Client: My target is a 2'-5' RNA ligase family protein from Microbacteriaceae: MKHMVIVAPLEPLTVGESFVVPKFPLHMTLLPPFRVECDWLELSAVVEAIADGTGCLVVDVVGQEGFGPGGGIMVSLVRATDSLLNVHLGLTEALRPLGWTAQEADYNGSGFRPHITGNNEEQVLRGQHFILGEMAIVEMLDLPTVRATYQLSGEGGPTE

The starting design is a 64-residue minibinder: SMTPKEKVERIEELMKMLAKNDELDEELKQELFELIEEVLSDDDEEARKKLKEMMMRQMIWYFQ

Computed backbone of the complex, before any changes:
Amino acid sequence: MKHMVIVAPLEPLTVGESFVVPKFPLHMTLLPPFRVECDWLELSAVVEAIADGTGCLVVDVVGQEGFGPGGGIMVSLVRATDSLLNVHLGLTEALRPLGWTAQEADYNGSGFRPHITGNNEEQVLRGQHFILGEMAIVEMLDLPTVRATYQLSGEGGPTE
Amino acid sequence: SMTPKEKVERIEELMKMLAKNDELDEELKQELFELIEEVLSDDDEEARKKLKEMMMRQMIWYFQ
């Protein structure tokens, strides 16, 4: 049984790197924490196929909100576009045959709210724009650990 | 001077302050990271298990 999350980081991540959570780099979660029962190669191949079909993601920061218990996790809200919803839904559909189970159903599907999660050193602000070109699988071990990174090389996003 | 159990309690306190986006000065941030490393490397299996469970819960909320 593996606990995973799929993110689009603002800066490139390095496979094998682990972080203490307050120092985890700025990212936008694409598929909230989930459990999966398939082997790594099956998971990796499915996620790679999604990344190959997904162009770079346009991110517009529109606000801030406290998430989590007591609102203690500050996030920067991102305008919910069809492209962000589609990559999220595409991941859930692709992983369903592999025994995908959301850790918390309320934040998936129609409950998916795109946002950038800050860390103890950095946060993004309302009015900022980003083009995100990477997707990563992070395993939720003792410390979050980068297992794979993929370039978002599909049609329809900004390239080059 | 702190036991592994006391370190876990202090870690929880510091993580709650950070999770609320409270300012931690550099000394408190350094204390947090040192305590985490000390507990994870300690022989006290109960303290390590408790810290790992607390950190898993934090990751679940943080990444949602």

How does it sit?

Consultant: The binder's third helix and tail supply most contacts, with Y62 and F63 against target F24 and H27. Its first two helices reach the target's loop from V20 to K23. All structures and binding outcomes here are computed estimates, and none has been measured.

Client: Binder M55, in the third helix, rests against target L143. Does binding get worse or better with M to Y at position 55?

Consultant: Worse, the prediction says. No reliable pose emerges, but a rigid aromatic ring may fit poorly where flexible methionine lies.

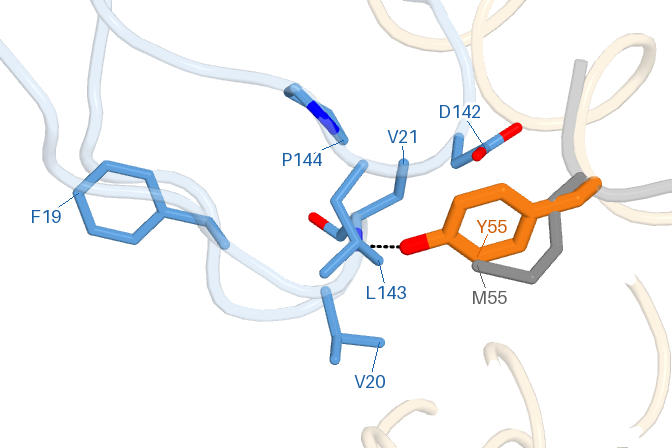
M to Y at position 55 near target D142, L143 and P144, with the old side chain gray, the new one orange and target residues blue. Only one of the repeated predictions is pictured each time, with dashes for its possible hydrogen bonds; the description keeps to bonds found in a majority of the models.

Client: Suppose we combine M to V at position 55, M to N at position 56 and Q to M at position 64. M55 touches target L143, M56 touches H3 and M140, and the terminal Q64 touches P33, E104 and Y107. Stronger or weaker?

Consultant: Weaker, as modelled, with no dependable placement. Shortening both methionines could cost hydrophobic contact, though no single replacement can be blamed.

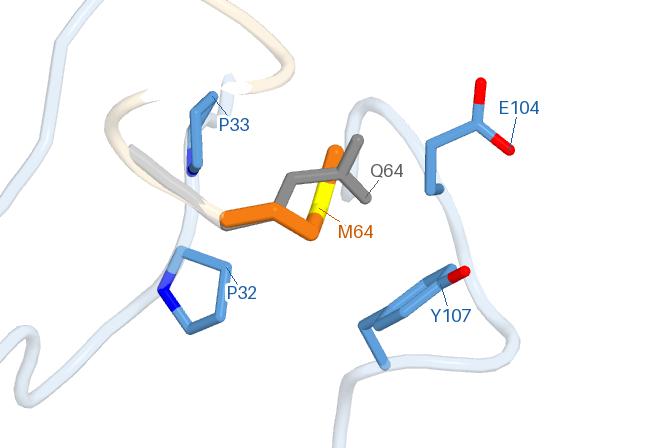
Q to M at position 64, with target P33, E104 and Y107.

Client: Binder F33, in the second helix, lies against target V20 and K23. Is F to I at position 33 likely to make the binder stickier?

Consultant: No, it is predicted to be about unchanged. Isoleucine reaches the same residues, so an aromatic ring seems dispensable here.

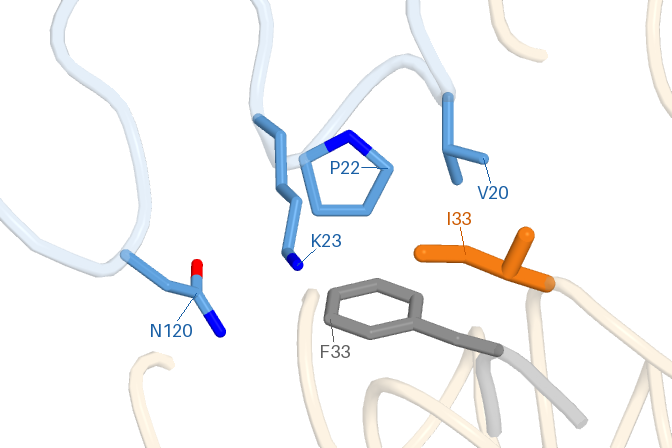
F to I at position 33, with target V20 and K23.

Client: Binder F63 nestles among target V5, V7, F24, H27, P33 and P144, its backbone hydrogen-bonding to T29. Does binding get worse or better with F to S at position 63?

Consultant: Far worse, by prediction, and the pose becomes uncertain. Small, polar serine probably leaves this largely hydrophobic pocket unfilled.

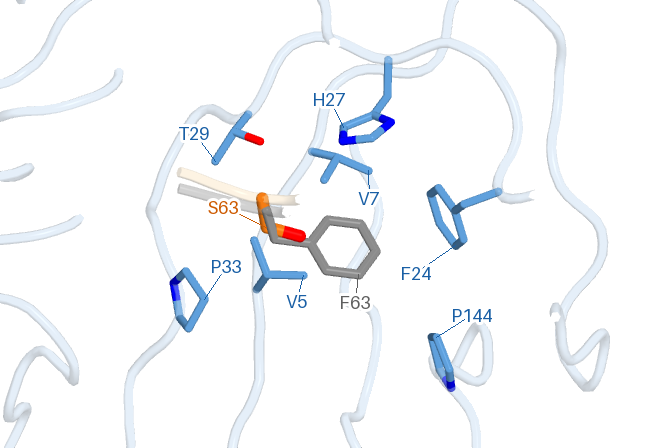
F to S at position 63, with target V5, F24, H27 and T29.

Client: Binder L18, in the first helix, touches target P22. Would L to Y at position 18 give a stronger or weaker binder?

Consultant: Neither; the computed result is comparable. Tyrosine keeps P22 and adds contact and a backbone hydrogen bond with target N120, without evident benefit.

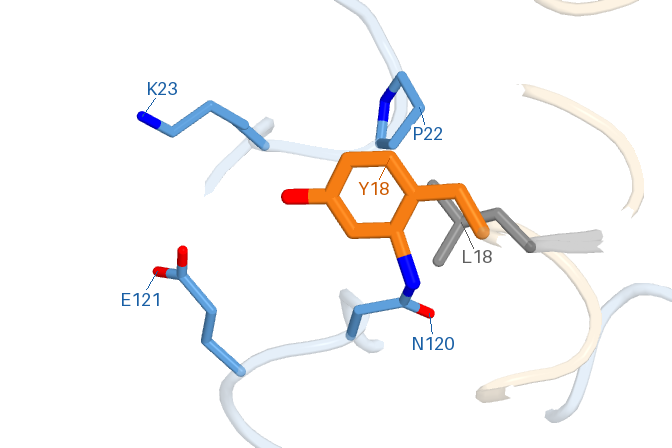
L to Y at position 18, with target P22 and N120.

Client: Take K to Y at position 52, M to L at position 56 and M to P at position 59. K52 forms a salt bridge with target D142, M56 meets H3 and M140, and M59 meets M140 and P144. Is the binder likely to be stickier?

Consultant: No, it is expected to be far less sticky, and has no trustworthy pose. Proline may disrupt the third helix, and tyrosine cannot form the salt bridge, but their effects are not separated.

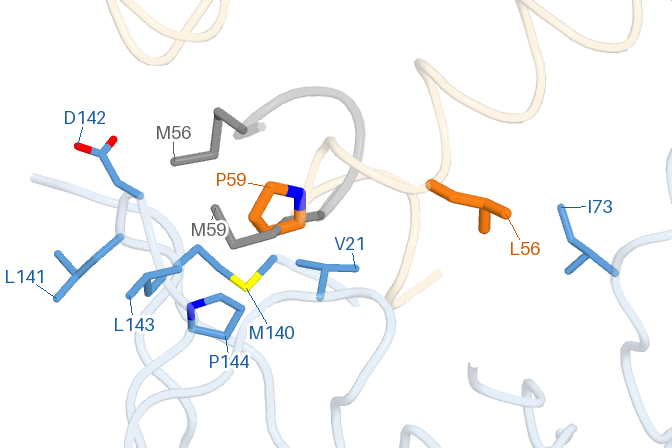
M to P at position 59 and M to L at position 56, with target M140, D142 and P144.

Client: Binder Y62 contacts target V21, F24, H27 and T117 and hydrogen-bonds to the G118 backbone. Is binding worse or better with Y to F at position 62?

Consultant: Most likely neither, according to the model. The ring keeps its neighbours and the binder's backbone bonds to T117, while the G118 bond goes. The hydroxyl appears optional.

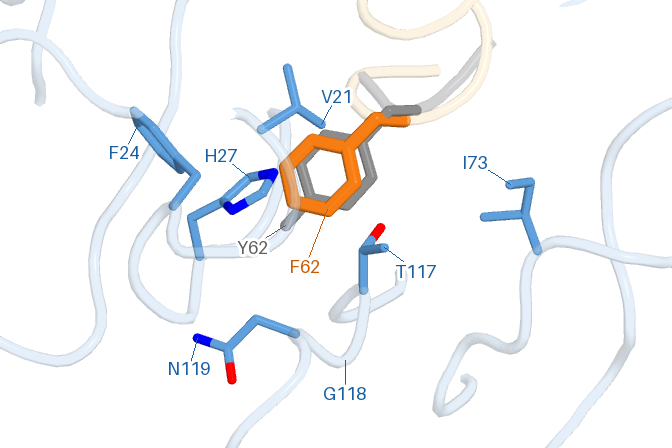
Y to F at position 62, with target F24, H27, T117 and G118.

Client: What about F to E at position 33, M to N at position 55 and F to L at position 63? F33 covers target V20 and K23, M55 meets L143, and F63 occupies the pocket by V5 and F24. Stronger or weaker?

Consultant: Predicted weaker, with no convincing pose. Putting polar groups against V20 and L143 could be costly, but this variant cannot judge any replacement individually.

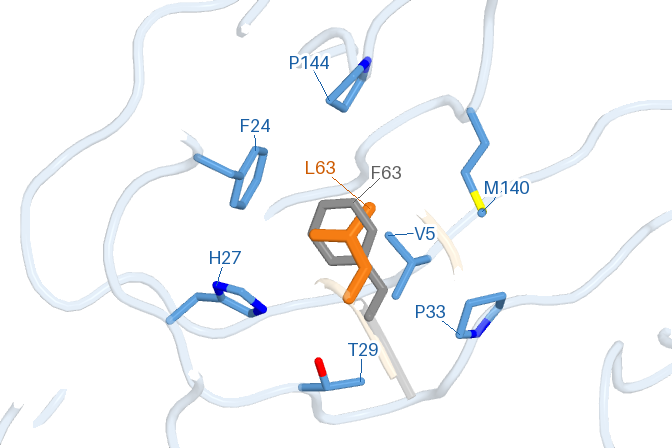
F to L at position 63, with target V5, F24 and H27.

Client: Back to binder L18, which touches target P22. Is L to F at position 18 likely to make it stickier?

Consultant: No, the estimate is about the same. Like tyrosine, phenylalanine reaches both P22 and N120, suggesting that this site accepts a ring without rewarding it.

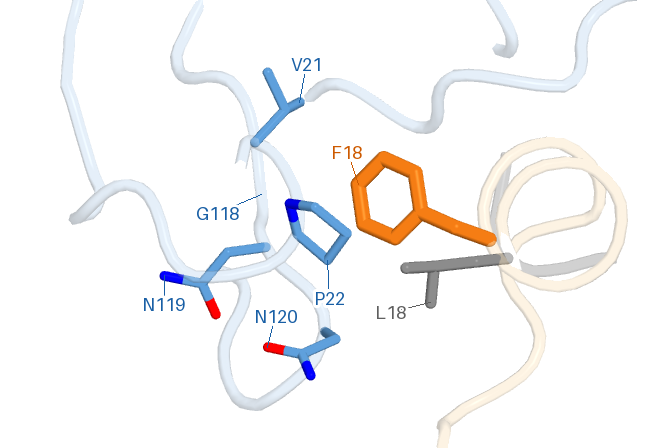
L to F at position 18, with target P22 and N120.

Client: Binder Y62 has its ring against target V21, F24, H27 and T117. Does binding get worse or better with Y to L at position 62?

Consultant: Neither, in the prediction. Leucine keeps those neighbours, with backbone bonds to H27 and T117. Elsewhere, binder M15 gains target P22, but binder K29 approaches the like-charged K23 and binder K52 loses contact with D142. Hydrophobic bulk at 62 seems sufficient.

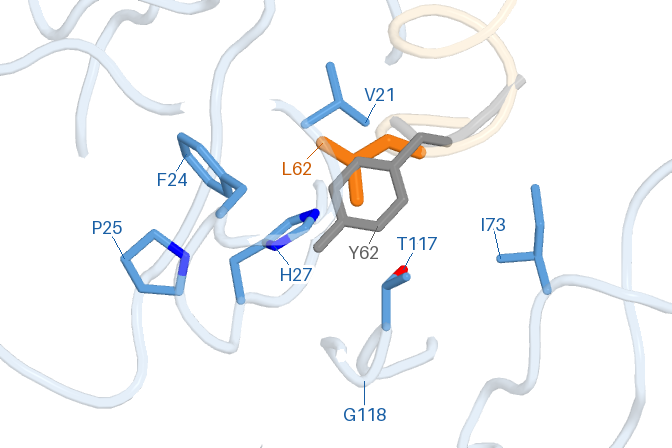
Y to L at position 62, with target V21, F24, H27 and T117.

Client: Binder M59 lies on target M140 and P144. Would M to Y at position 59 bind more strongly or weakly?

Consultant: More weakly, by computation. The pose is unresolved, so crowding by the broader, stiffer side chain is only a possible explanation.

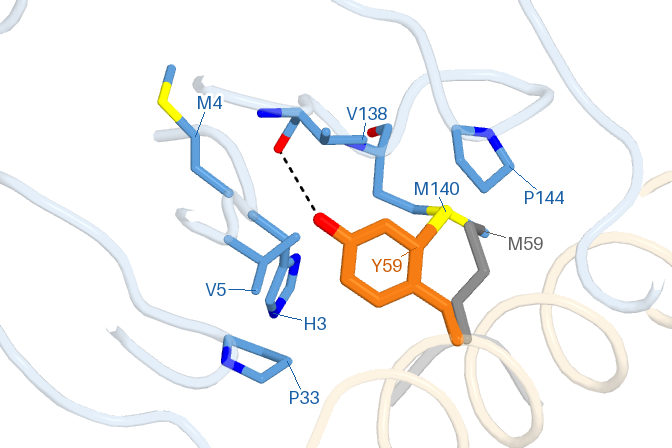
M to Y at position 59, with target M140 and P144.

Client: Consider L to K at position 40 with Q to R at position 64. L40, in the second helix, has no consistent target contact; Q64 touches target P33, E104 and Y107. Is this likely to be stickier?

Consultant: Yes, predicted stickier, and it replaces the starting design as the running best. K40 forms a salt bridge with target D142, which binder K52 stops touching. R64 forms one with E104 and hydrogen-bonds to Y107. Matching positive charges to acidic residues plausibly helps, though the credit belongs to the pair.

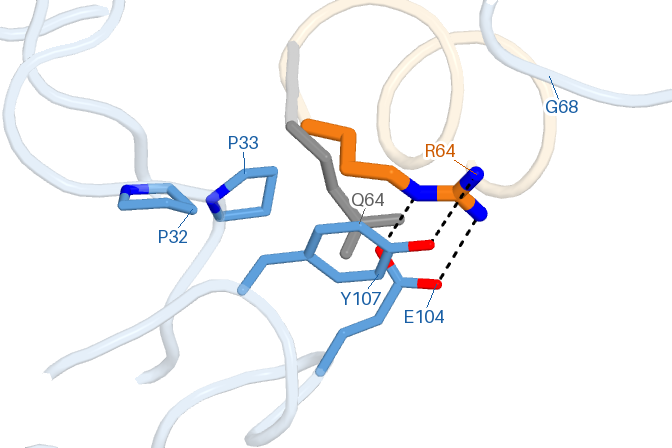
Q to R at position 64, with target E104 and Y107.

Client: In this running best, F63 still sits among target V5, V7, F24, H27, P33 and P144. Is binding worse or better with just F to L at position 63?

Consultant: Better, the model indicates, so L63 is carried forward. It keeps V5, F24, H27 and the backbone bond to T29, while binder L18 and K29 gain target V20. A smaller hydrophobic side chain may let the binder settle differently. The earlier setback involving L63 had other replacements and a different background.

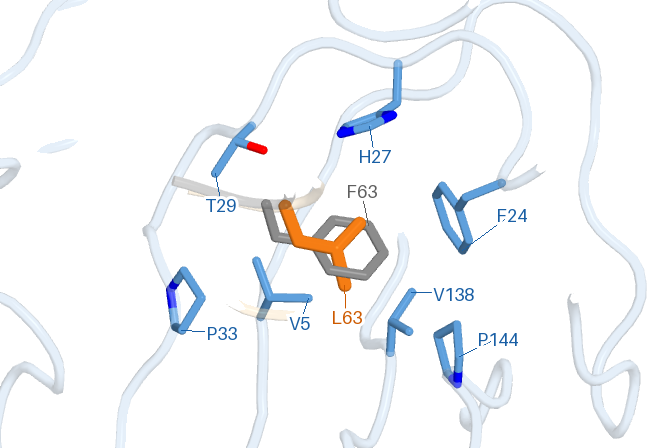
F to L at position 63, with target V5, F24, H27 and T29.

Client: Binder Y62 now touches target V21, P22 and I73, and L63 touches V5, F24 and H27. Would Y to I at position 62 with L to F at position 63 be stronger or weaker?

Consultant: Weaker, as computed. I62 meets V21 and F24, and F63 reaches more of the pocket, but binder A19 loses target P22 and binder K29 loses V20. Undoing the leucine could explain the decline, although isoleucine may contribute.

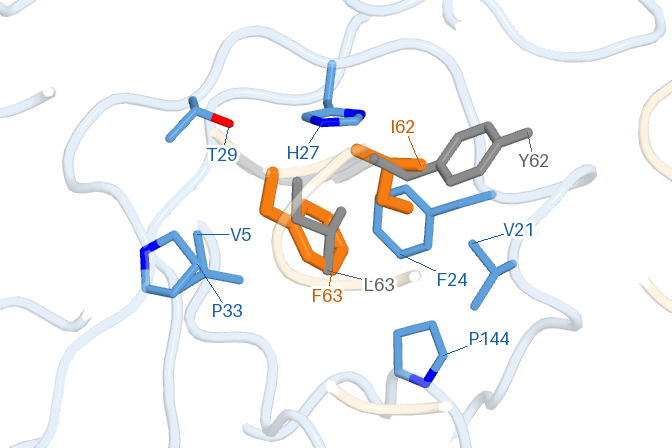
L to F at position 63 and Y to I at position 62, with target V5, V21, F24 and H27.

Client: Binder K5, in the first helix, makes no lasting target contact. Is K to M at position 5 likely to make it stickier?

Consultant: No, it is modelled as essentially unchanged. Methionine also stays clear of the target, which probably explains why.

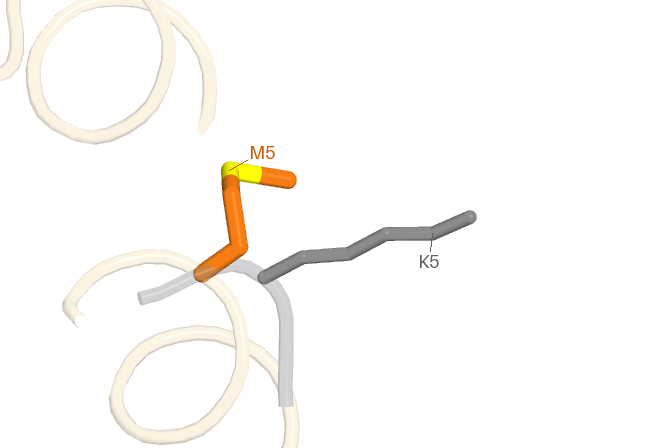
K to M at position 5, with no target residue close enough to draw.

Client: Take D to E at position 22, L to N at position 24 and W to L at position 61. Binder loop residues D22 and L24 only graze target K23, while W61 rests on P69. Worse or better?

Consultant: Predicted better, and all three join the running best. E22 and N24 make no steady target contact, L61 keeps P69, and binder N21 gains a hydrogen bond to the backbone of target N120. The loop may sit more favorably, but the contacts do not single out a cause.

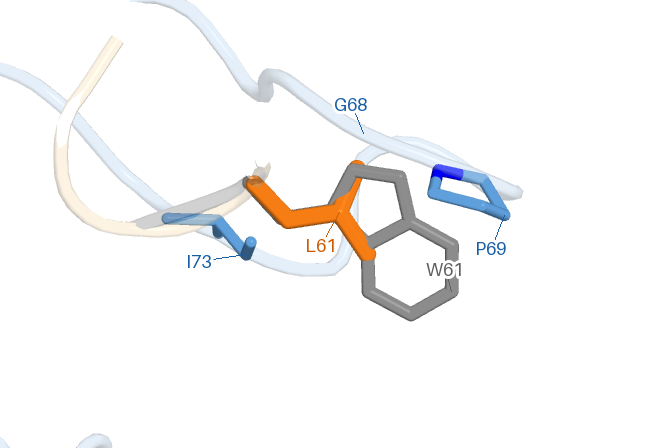
W to L at position 61, with target G68, P69 and I73.

Client: Binder L32, in the second helix, now touches target V20. Would L to V at position 32 give a stronger or weaker binder?

Consultant: Stronger, by prediction, so it is kept. Valine still meets V20, and binder L18 now does too. Perhaps the shorter side chain makes room for it.

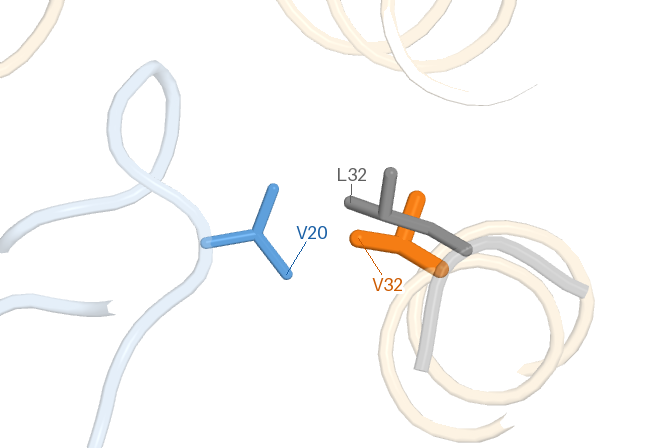
L to V at position 32, with target V20.

Client: Which design is best overall?

Consultant: That last variant, predicted to bind far better than the start, with a confidently modelled interface. It carries E22, N24, V32, K40, L61, L63 and R64: SMTPKEKVERIEELMKMLAKNEENDEELKQEVFELIEEVKSDDDEEARKKLKEMMMRQMILYLR

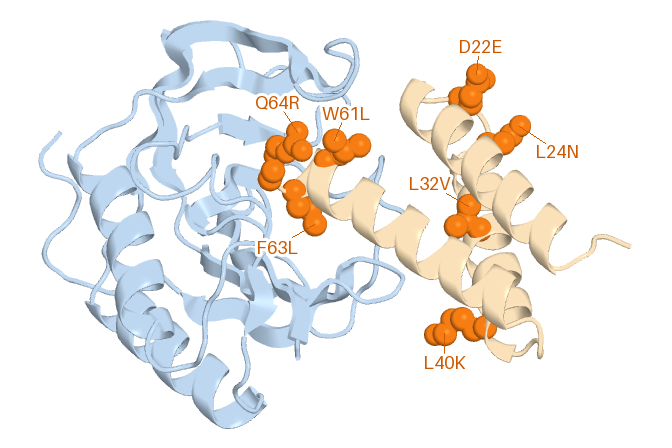
The final complex, with the target pale blue, the binder pale orange and side chains that differ from the start as orange spheres.

Client: What does this target want from a binder?

Consultant: The predictions favor a hydrophobic third helix flanked by matching charges. Binder position 63 needs a nonpolar side chain against target V5, F24 and H27, with leucine preferred to phenylalanine where compared directly. Position 62 accepts tyrosine, phenylalanine or leucine in the starting background. Methionines at 55, 56 and 59 suit the stretch from target M140 to P144, and K40 and R64, favored as a pair, meet target D142 and E104.

Around target V20, the models favor nonpolar residues at binder positions 18, 32 and 33, particularly valine at 32. They argue against serine at 63 and tyrosine at 55 or 59 and, less directly, against proline in the third helix or polar replacements on hydrophobic patches. Larger side chains and extra contacts do not by themselves improve predicted binding.